# An antibody on the helices of a homeodomain-like protein

The binder covers an arginine- and lysine-rich helix, the following loop and parts of neighbouring helices on a homeodomain-like domain-containing protein from Eubacteriales. All structures and outcomes here come from computation, not experiment.

Target: MRGDKIDEKSLSRKYKTNVSRLIRAWKRGLSDMEIAASTGIDPATLNRIRGDIEMAHRRLRLARKKELNRLVYL

Starting antibody Fv: VH: EVQLLESGGGVVQPGGSLRLSCAASGFTSIIPRSNWVRQAPGRGLEWVSAIRSSGGSTYYADSVKGRFTISRDNSKNTLYLQMNSLRAEDTAVYYCAKDVVTLGGGYDIDLGTYWGQGTLVTVSS VL: DIVMTQSPLSLPVTPGEPASISCRSSQSLPKSFGYYDLDWYLQKPGQSPQLLIYLDSNRASGVPDRFSGSGSGTDFTLKISRVEAEDVGVYYCMQSDEYPSTFGQGTRLEIK

Computed backbone of the complex, before any changes:
């Protein structure tokens, strides 16, 4: 379902880099230092990207919890 | 050309030791994790150990913890598995497997896992 | 330790027909960055394993689009939309979200 994933394309436009690629690299266990060395993206920018990803997932989780609570109390 | 070549297998008695090596060549990708995976004759795959590229954190299957030690020598591009106190149930083909990540310009991410051809360890009296 | 249980263990298939392989974890896998570190491998007869699917649903380079992965939580599925003779071998799922990493016991796919 479209509501189960964050908008990786929008994040990629915001930071002018392939954020989908970064997510998969982080998931596979690469460190920020390894990514910075390979891509040239500075660590502060990587930290901001990761923060935006965390907030996007938190927002998605809260929206799903709110929908579930509505269904339980109907 | 990417190649992984395992070596160091052989026949040993129970209680013995072996050191396996995995020489890597041709890699242009980042390798976040290097693994040892074994397969007993006629059986399935069993993950044995891993070492991370960053920080060198090591991990082990419960069946080998305390007896096996994974390590690497980055100057030789070689992964090792020191196997001590070997038992009959350690008999298997041992594979070196490396997870790779390619990051680059405008191309999509390329994730993969490269495997060697394996080296046979036989533990028998 | 997380136990991965595959079903079926033996899967005879007529060429051209679909196939489905299930992989179930003994506990819910964590989902960080929106993905599970759940991979699928094929070991063809006499060969080393090869990666088919990574991070639960992404096809590895060179893998035909007839292979697809899906799932969440405890239940993961590999599907082959039309089985071909070259697909014969043993299929394994592996989770690496929690160490120790663990494989399923394997599903032998055969042409009947």
């Amino acid at each position: 379902m479209r509501g189960d994933k964050i908008d990786e394309k929008s994040l990629s436009r915001k930071y002018k880099t392939n954020v989908s690629r970064l997510i998969r690299a982080w998931k596979r266990g690469l460190s920020d230092m390894e990514i910075a060395a390979s891509t040239g993206i500075d660590p502060a920018t990587l930290n901001r990207i990761r923060g935006d990803i965390e907030m996007a997932h938190r927002r998605l989780r809260l929206a799903r919890k709110k929908e579930l609570n509505r269904l339980v109390y109907l | 050309e990417v190649q992984l070549l395992e070596s160091g297998g052989g026949v040993v008695q129970p209680g013995g030791s072996l050191r396996l090596s995995c020489a890597a060549s041709g890699f242009t990708s980042i390798i976040p994790r290097s693994n040892w995976v074994r397969q007993a004759p006629g059986r399935g795959l069993e993950w044995v150990s891993a070492i991370r590229s960053s920080g060198g954190s090591t991990y082990y299957a419960d069946s080998v913890k305390g007896r096996f030690t994974i390590s690497r020598d980055n100057s030789k591009n070689t992964l090792y598995l020191q196997m001590n106190s070997l038992r009959a149930e350690d008999t298997a083909v041992y594979y070196c497997a490396k997870d790779v990540v390619t990051l680059g310009g405008g191309y999509d991410i390329d994730l993969g896992t490269y495997w060697g051809q394996g080296t046979l360890v036989t533990v028998s009296s | 330790d997380i136990v991965m249980t595959q079903s079926p263990l033996s899967l005879p298939v007529t060429p051209g027909e679909p196939a489905s392989i299930s992989c179930r974890s003994s506990q819910s896998l964590p989902k960080s960055f929106g993905y599970y570190d759940l991979d699928w491998y094929l070991q063809k007869p006499g060969q080393s394993p090869q990666l088919l699917i990574y991070l639960d649903s992404n096809r590895a380079s060179g893998v035909p689009d007839r292979f697809s992965g899906s799932g969440s939580g405890t239940d993961f599925t590999l599907k082959i939309s039309r089985v071909e003779a070259e697909d014969v071998g043993v299929y394994y799922c592996m989770q690496s979200d929690e160490y120790p990493s663990t494989f399923g016991q394997g599903t032998r796919l055969e042409i009947k």

Numbering runs sequentially along each chain. Antibody residues carry HC (heavy chain) or LC (light chain), and unprefixed residues belong to the target. Each design is made from, and compared with, the parent sequence, meaning the best so far.

## The light chain along the basic helix

The first design combines LC Asn58→Lys and LC Asp97→Trp, replacing a hydrogen bond to Arg24 and a salt bridge to Lys27. With these swaps, predicted affinity falls sharply. No reliable pose emerges, plausibly because adding positive charge and removing negative charge both suit a basic helix poorly.

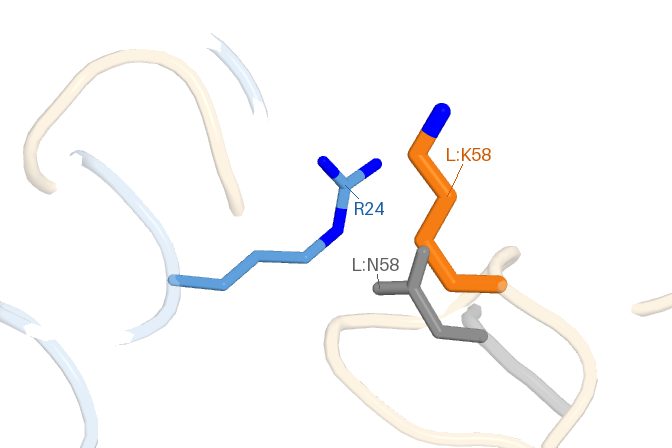
LC Asn58→Lys beside Arg24, with the old side chain gray, the new one orange and the target blue. The close-ups each come from a single predicted structure, whose polar contacts are dashed; the text counts only contacts that most of the models share.

HC Arg33→Tyr removes a like charge near Arg28, while LC Phe33→Tyr alters a ring resting on Ile23, Trp26 and Arg50. When both enter the parent sequence, predicted binding is greatly weakened. The complex cannot be placed with confidence, and either swap could be responsible.

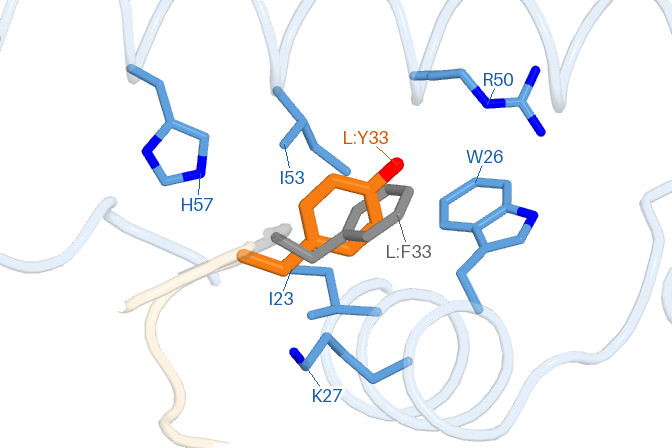
LC Phe33→Tyr near Ile23, Trp26 and Arg50.

Next come LC Pro30→Tyr and LC Tyr36→Arg, where both old residues only graze Lys27. The result is predicted to bind about as tightly as the parent sequence, which stays. The new side chains also just brush Lys27, suggesting peripheral positions.

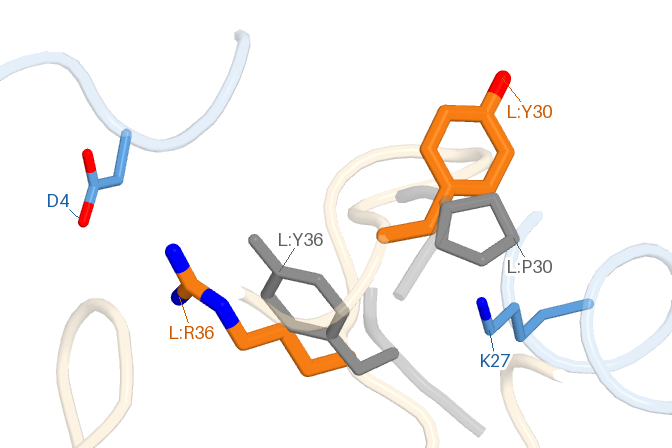
LC Pro30→Tyr and LC Tyr36→Arg near Asp4 and Lys27.

HC Ile109→Met changes a residue lying against Arg21 and Arg24, and LC Ser32→Asp changes a hydrogen-bond partner of Lys27. The predicted outcome is a wash, and neither is kept. The methionine also reaches Ala25, while the aspartate bonds to Lys27 through the backbone, without forming a salt bridge.

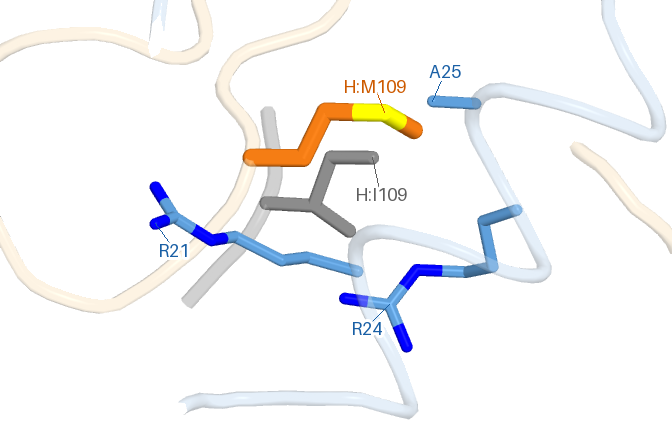
HC Ile109→Met against Arg21, Arg24 and Ala25.

HC Gly112→Trp, at a position without steady contact, accompanies LC Phe33→Lys on the Ile23, Trp26 and Arg50 patch. With this pair, predicted affinity rises, and the design becomes the parent sequence. The lysine lies along Trp26 and Lys27, the tryptophan makes no lasting contact, and HC Asp108 gains a salt bridge to Arg24. Loop rearrangement may contribute, but neither swap can be credited alone.

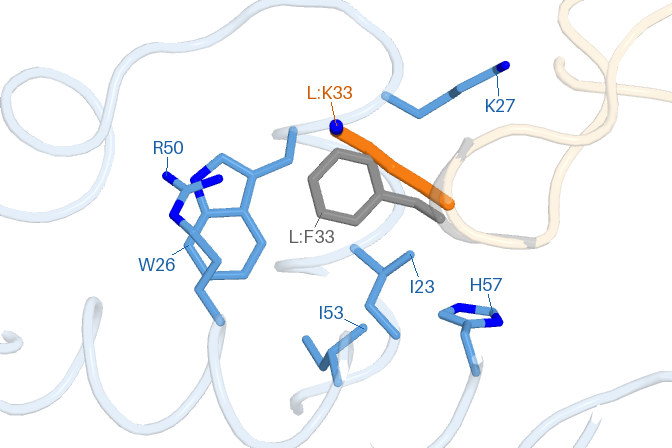
LC Phe33→Lys near Ile23, Trp26, Lys27 and Arg50.

## Around Lys27, Arg28 and the adjoining loop

HC Pro32→Leu replaces a contact with Leu30, and LC Ser32→Arg replaces a residue hydrogen-bonded to Lys27. When these are introduced, modelled binding is much weakened. No dependable pose remains. Proline may have shaped its loop, and arginine may repel Lys27.

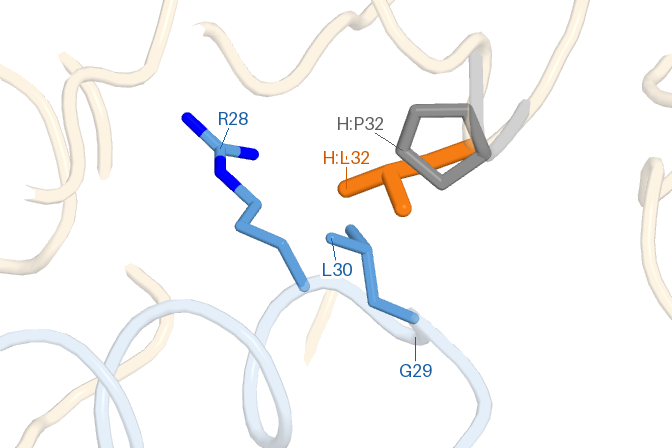
HC Pro32→Leu, laid onto the parent's pose, near Arg28, Gly29 and Leu30.

The swaps under evaluation are HC Arg33→Gln, close to Arg28; LC Asp37→Lys, at a salt bridge to Arg28; and LC Tyr54→Phe, at a framework hydrogen bond to Arg24. The design is a far looser predicted binder, with no settled pose. Reversing the charge facing Arg28 is a likely cause, although the tyrosine's hydroxyl is lost too.

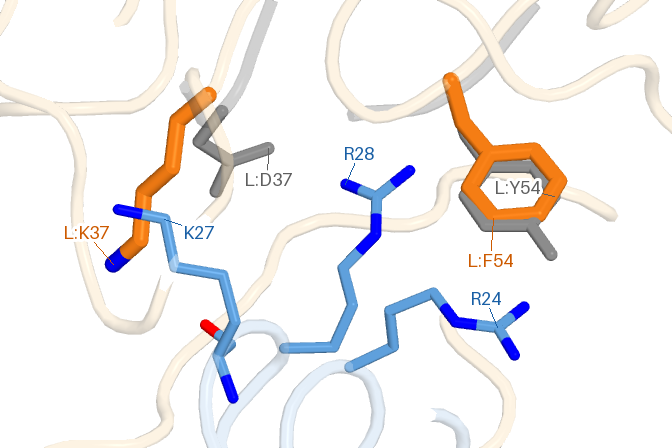
LC Tyr54→Phe and LC Asp37→Lys, laid onto the parent's pose, near Arg24, Lys27 and Arg28.

HC Ile30→Leu changes a contact with Leu30 and Glu34, HC Thr102→Asn a position without steady contact, and LC Lys33→Leu a contact with Trp26 and Lys27. The predicted outcome is a gain, and all three pass into the parent sequence. HC Leu30 retains only Leu30, HC Asn102 skims Arg21, and LC Leu33 adds Ile53 to its partners. Leucine plausibly suits that partly hydrophobic patch better than lysine, though its contribution is not isolated.

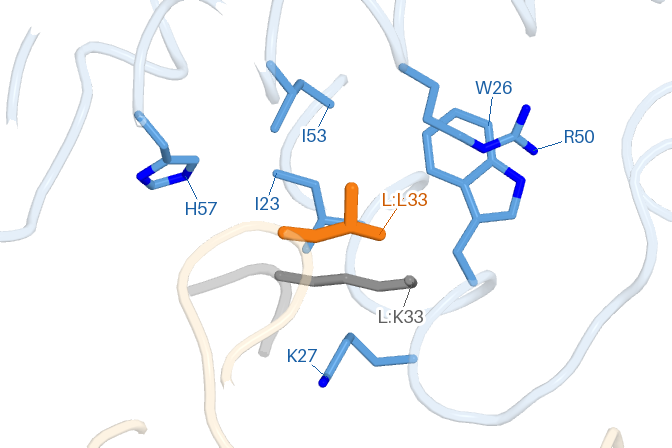
LC Lys33→Leu near Trp26, Lys27 and Ile53.

HC Ser54→Thr and HC Tyr107→Glu alter residues with backbone hydrogen bonds to Glu34 and Arg21 respectively, while LC Ser32→Thr alters the partner of Lys27. With these swaps, predicted affinity holds steady, so the parent sequence stays. All those bonds survive, which may explain the tolerance. HC Thr54 adds contacts with Gly29, Ser31 and Glu34 to no evident net benefit.

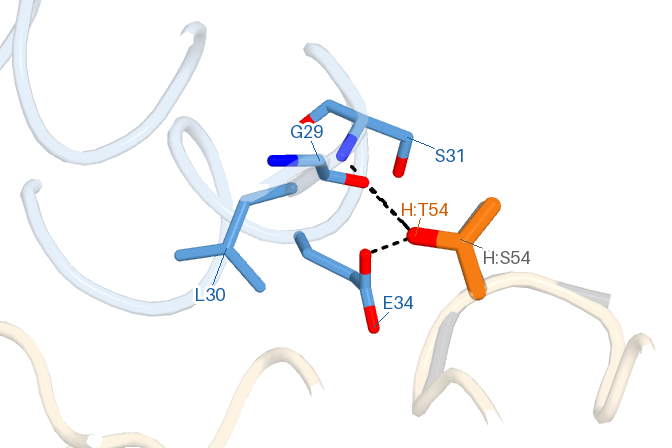
HC Ser54→Thr near Gly29, Ser31 and Glu34.

HC Arg52→Asn shortens a side chain that lies on Gly29 and bonds to its backbone, and LC Lys31→His replaces a salt bridge to Asp4. When both are introduced, predicted binding is severely weakened. Neither new residue holds a steady contact, probably because the shorter side chains fall out of reach.

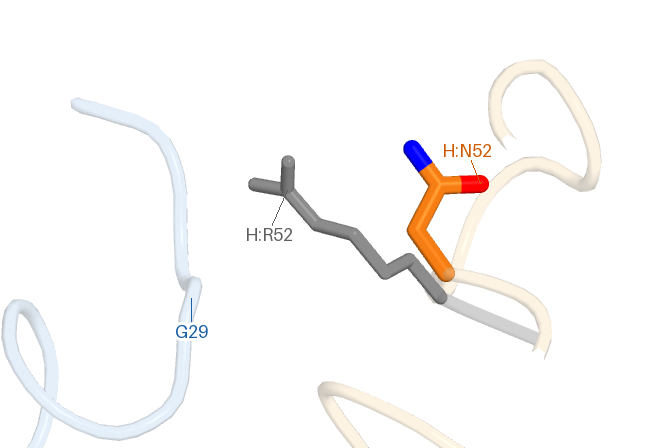
HC Arg52→Asn near Gly29.

## CDR-H3 and the light-chain rim

Next are HC Gly104→Phe and HC Tyr107→Trp, both at backbone hydrogen bonds to Arg21, with LC Ser57→Arg at a hydrogen bond to Lys5. The result is a looser predicted binder than the parent sequence. All three bonds disappear, the tryptophan only grazes Arg21, and the new arginine rests on Met1. The added bulk may distort CDR-H3.

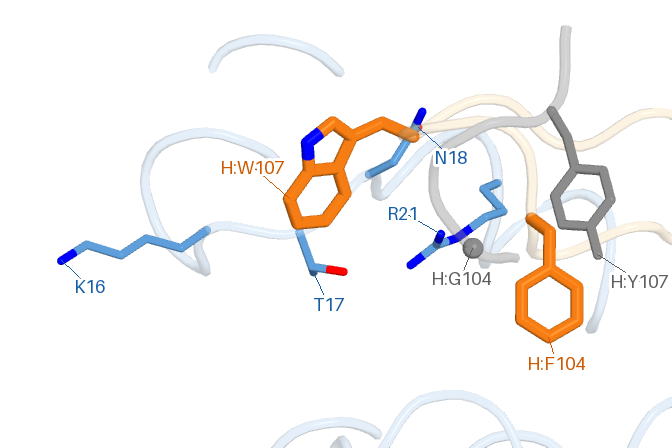
HC Gly104→Phe and HC Tyr107→Trp near Asn18 and Arg21.

HC Leu111→Arg replaces packing against Arg24 and Arg28, and LC Gly34→Val alters a residue with a backbone bond to His57. The predicted outcome is a large loss. The valine trades His57 for Ile6 and Ile23, and the new arginine finds no steady partner, perhaps repelled by the arginines whose nonpolar stems leucine covered.

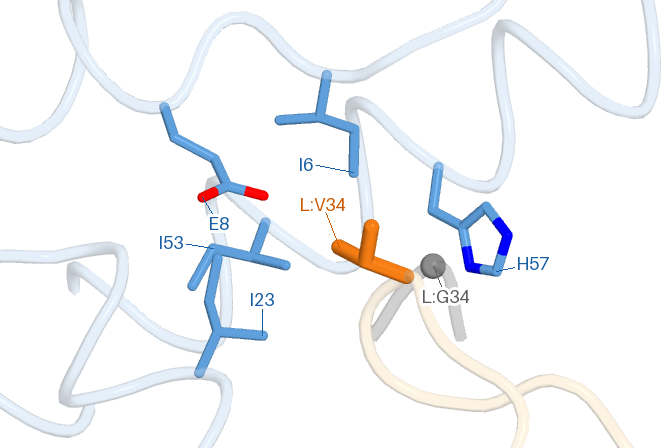
LC Gly34→Val near Ile6, Ile23 and His57.

HC Gly104→Ser revisits the backbone bond to Arg21, alongside HC Gly106→Asn, which replaces a residue without steady contact, and LC Ser32→Phe at Lys27. With these swaps, predicted affinity drops steeply. HC Ser104 loses Arg21, HC Asn106 hardly reaches it, and LC Phe32 keeps only the backbone bond to Lys27. Both replacements of HC Gly104 lose its bond, suggesting the loop needs glycine's conformational freedom.

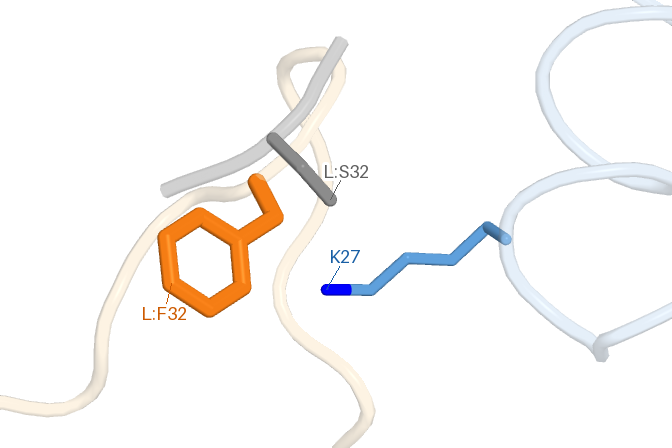
LC Ser32→Phe beside Lys27.

## The hydrophobic patch and its charged border

HC Arg52→Ser removes the side chain on Gly29, HC Val101→Ile enlarges one nestled against Ala25, Arg28 and Leu30, and LC Ser32→Asp returns beside Lys27. When these enter the parent sequence, predicted binding is greatly weakened and the pose becomes uncertain. The aspartate was tolerated in an earlier design, so suspicion falls on the heavy-chain swaps.

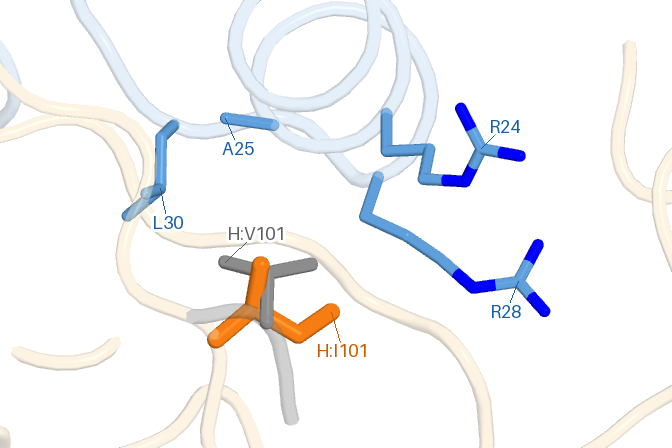
HC Val101→Ile, laid onto the parent's pose, near Ala25, Arg28 and Leu30.

HC Leu103→Glu changes a residue packed among Arg21, Leu22, Ala25, Ile35 and Thr39, while LC Asp37→Gln and LC Asp39→Glu change two salt bridges to Arg28. This design is a much looser predicted binder, lacking a trustworthy pose. Burying a charge in a mostly nonpolar patch is probably costly, as is disturbing the aspartate pair.

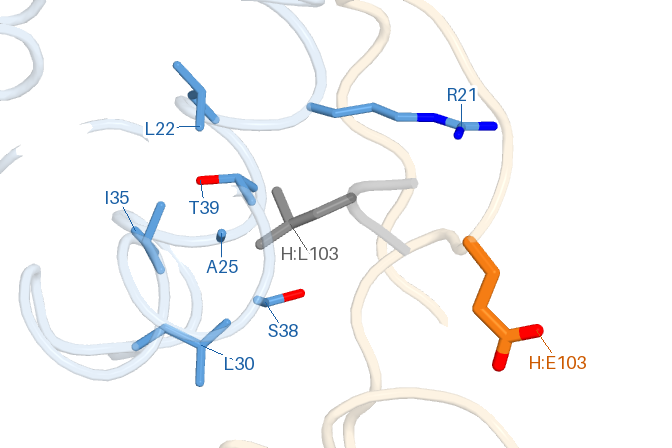
HC Leu103→Glu, laid onto the parent's pose, near Leu22, Ala25, Ile35 and Thr39.

HC Leu103→Trp alters the same patch, together with HC Arg52→Tyr at Gly29 and LC Tyr35→Phe, where the tyrosine bonds to Glu8 and touches Ile23 and Lys27. The predicted outcome is a heavy loss. The tryptophan keeps leucine's contacts and adds a hydrogen bond to Ser38, but the bonds to Gly29 and Glu8 vanish, as does the salt bridge from HC Asp110 to Arg21. Those losses may outweigh the extra packing.

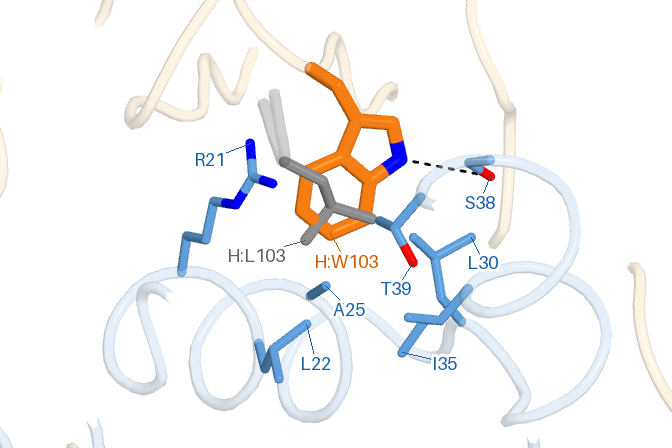
HC Leu103→Trp near Arg21, Leu22, Ile35 and Ser38.

LC Asp39→Glu lengthens a partner of Arg28, LC Leu55→Ala trims a residue lying on Arg24 and Lys27, and LC Asp56→Thr changes one without steady contact. With all three, predicted affinity falls sharply, and no convincing pose is found. Glutamate preserves the charge, so salt-bridge geometry, lost packing or the other acid's removal may be responsible.

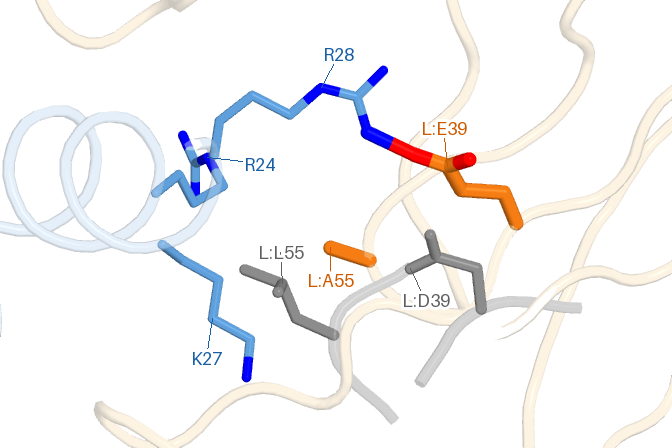
LC Leu55→Ala and LC Asp39→Glu, laid onto the parent's pose, near Arg24, Lys27 and Arg28.

HC Leu30→Asp changes a contact with the target's Leu30, and HC Leu103→Tyr puts a ring in place of the leucine among Arg21, Leu22, Ala25, Ile35 and Thr39. When both are introduced, predicted binding is weakened. The aspartate keeps Leu30 and bonds to Ser38. The tyrosine gains Ser38 and a backbone bond to Arg21 but leaves Leu22 and Ile35, suggesting a poorer hydrophobic fit.

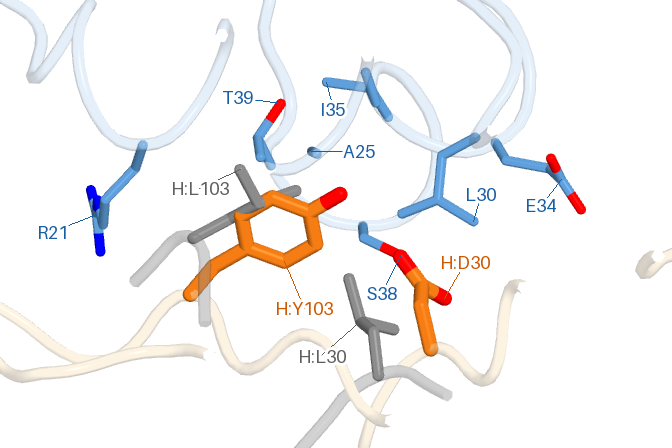
HC Leu103→Tyr and HC Leu30→Asp near Ala25, Leu30, Ile35 and Ser38.

## The whole interface

The best design carries HC Ile30→Leu, HC Thr102→Asn, HC Gly112→Trp and LC Phe33→Leu, the last reached by way of lysine. It is predicted to bind far better than the start, with moderate confidence in the modelled interface.

Final Fv: VH: EVQLLESGGGVVQPGGSLRLSCAASGFTSLIPRSNWVRQAPGRGLEWVSAIRSSGGSTYYADSVKGRFTISRDNSKNTLYLQMNSLRAEDTAVYYCAKDVVNLGGGYDIDLWTYWGQGTLVTVSS VL: DIVMTQSPLSLPVTPGEPASISCRSSQSLPKSLGYYDLDWYLQKPGQSPQLLIYLDSNRASGVPDRFSGSGSGTDFTLKISRVEAEDVGVYYCMQSDEYPSTFGQGTRLEIK

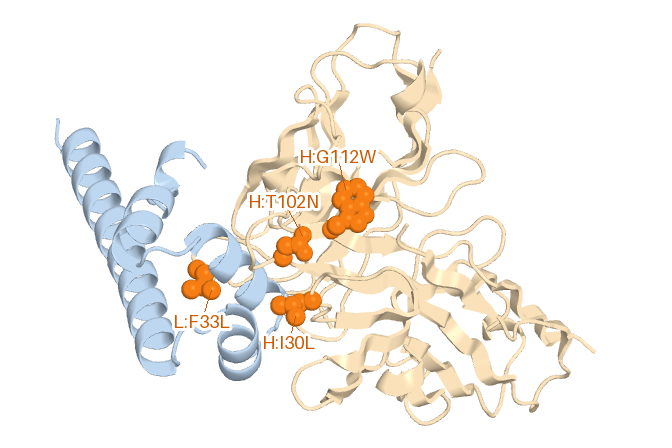
The final complex, with the target pale blue, the binder pale orange and side chains that differ from the start as orange spheres.

Because swaps always come in groups, preferences at single positions remain inferences. The predictions favor acids facing the basic helix: LC Asp37 and LC Asp39 at Arg28, LC Asp97 at Lys27, and HC Asp110 at Arg21 and Arg24. They favor aliphatic packing from HC Val101, HC Leu103, HC Leu111 and LC Leu55, and from LC Leu33 beside Trp26 and Ile53.

The favored polar contacts include the long reach of HC Arg52 to Gly29, the hydroxyl of LC Tyr35 at Glu8, and a small side chain like LC Ser32 at Lys27. The predictions argue against replacing HC Gly104, putting a ring or charge in place of HC Leu103, or adding positive charge directly opposite Arg24 and Arg28.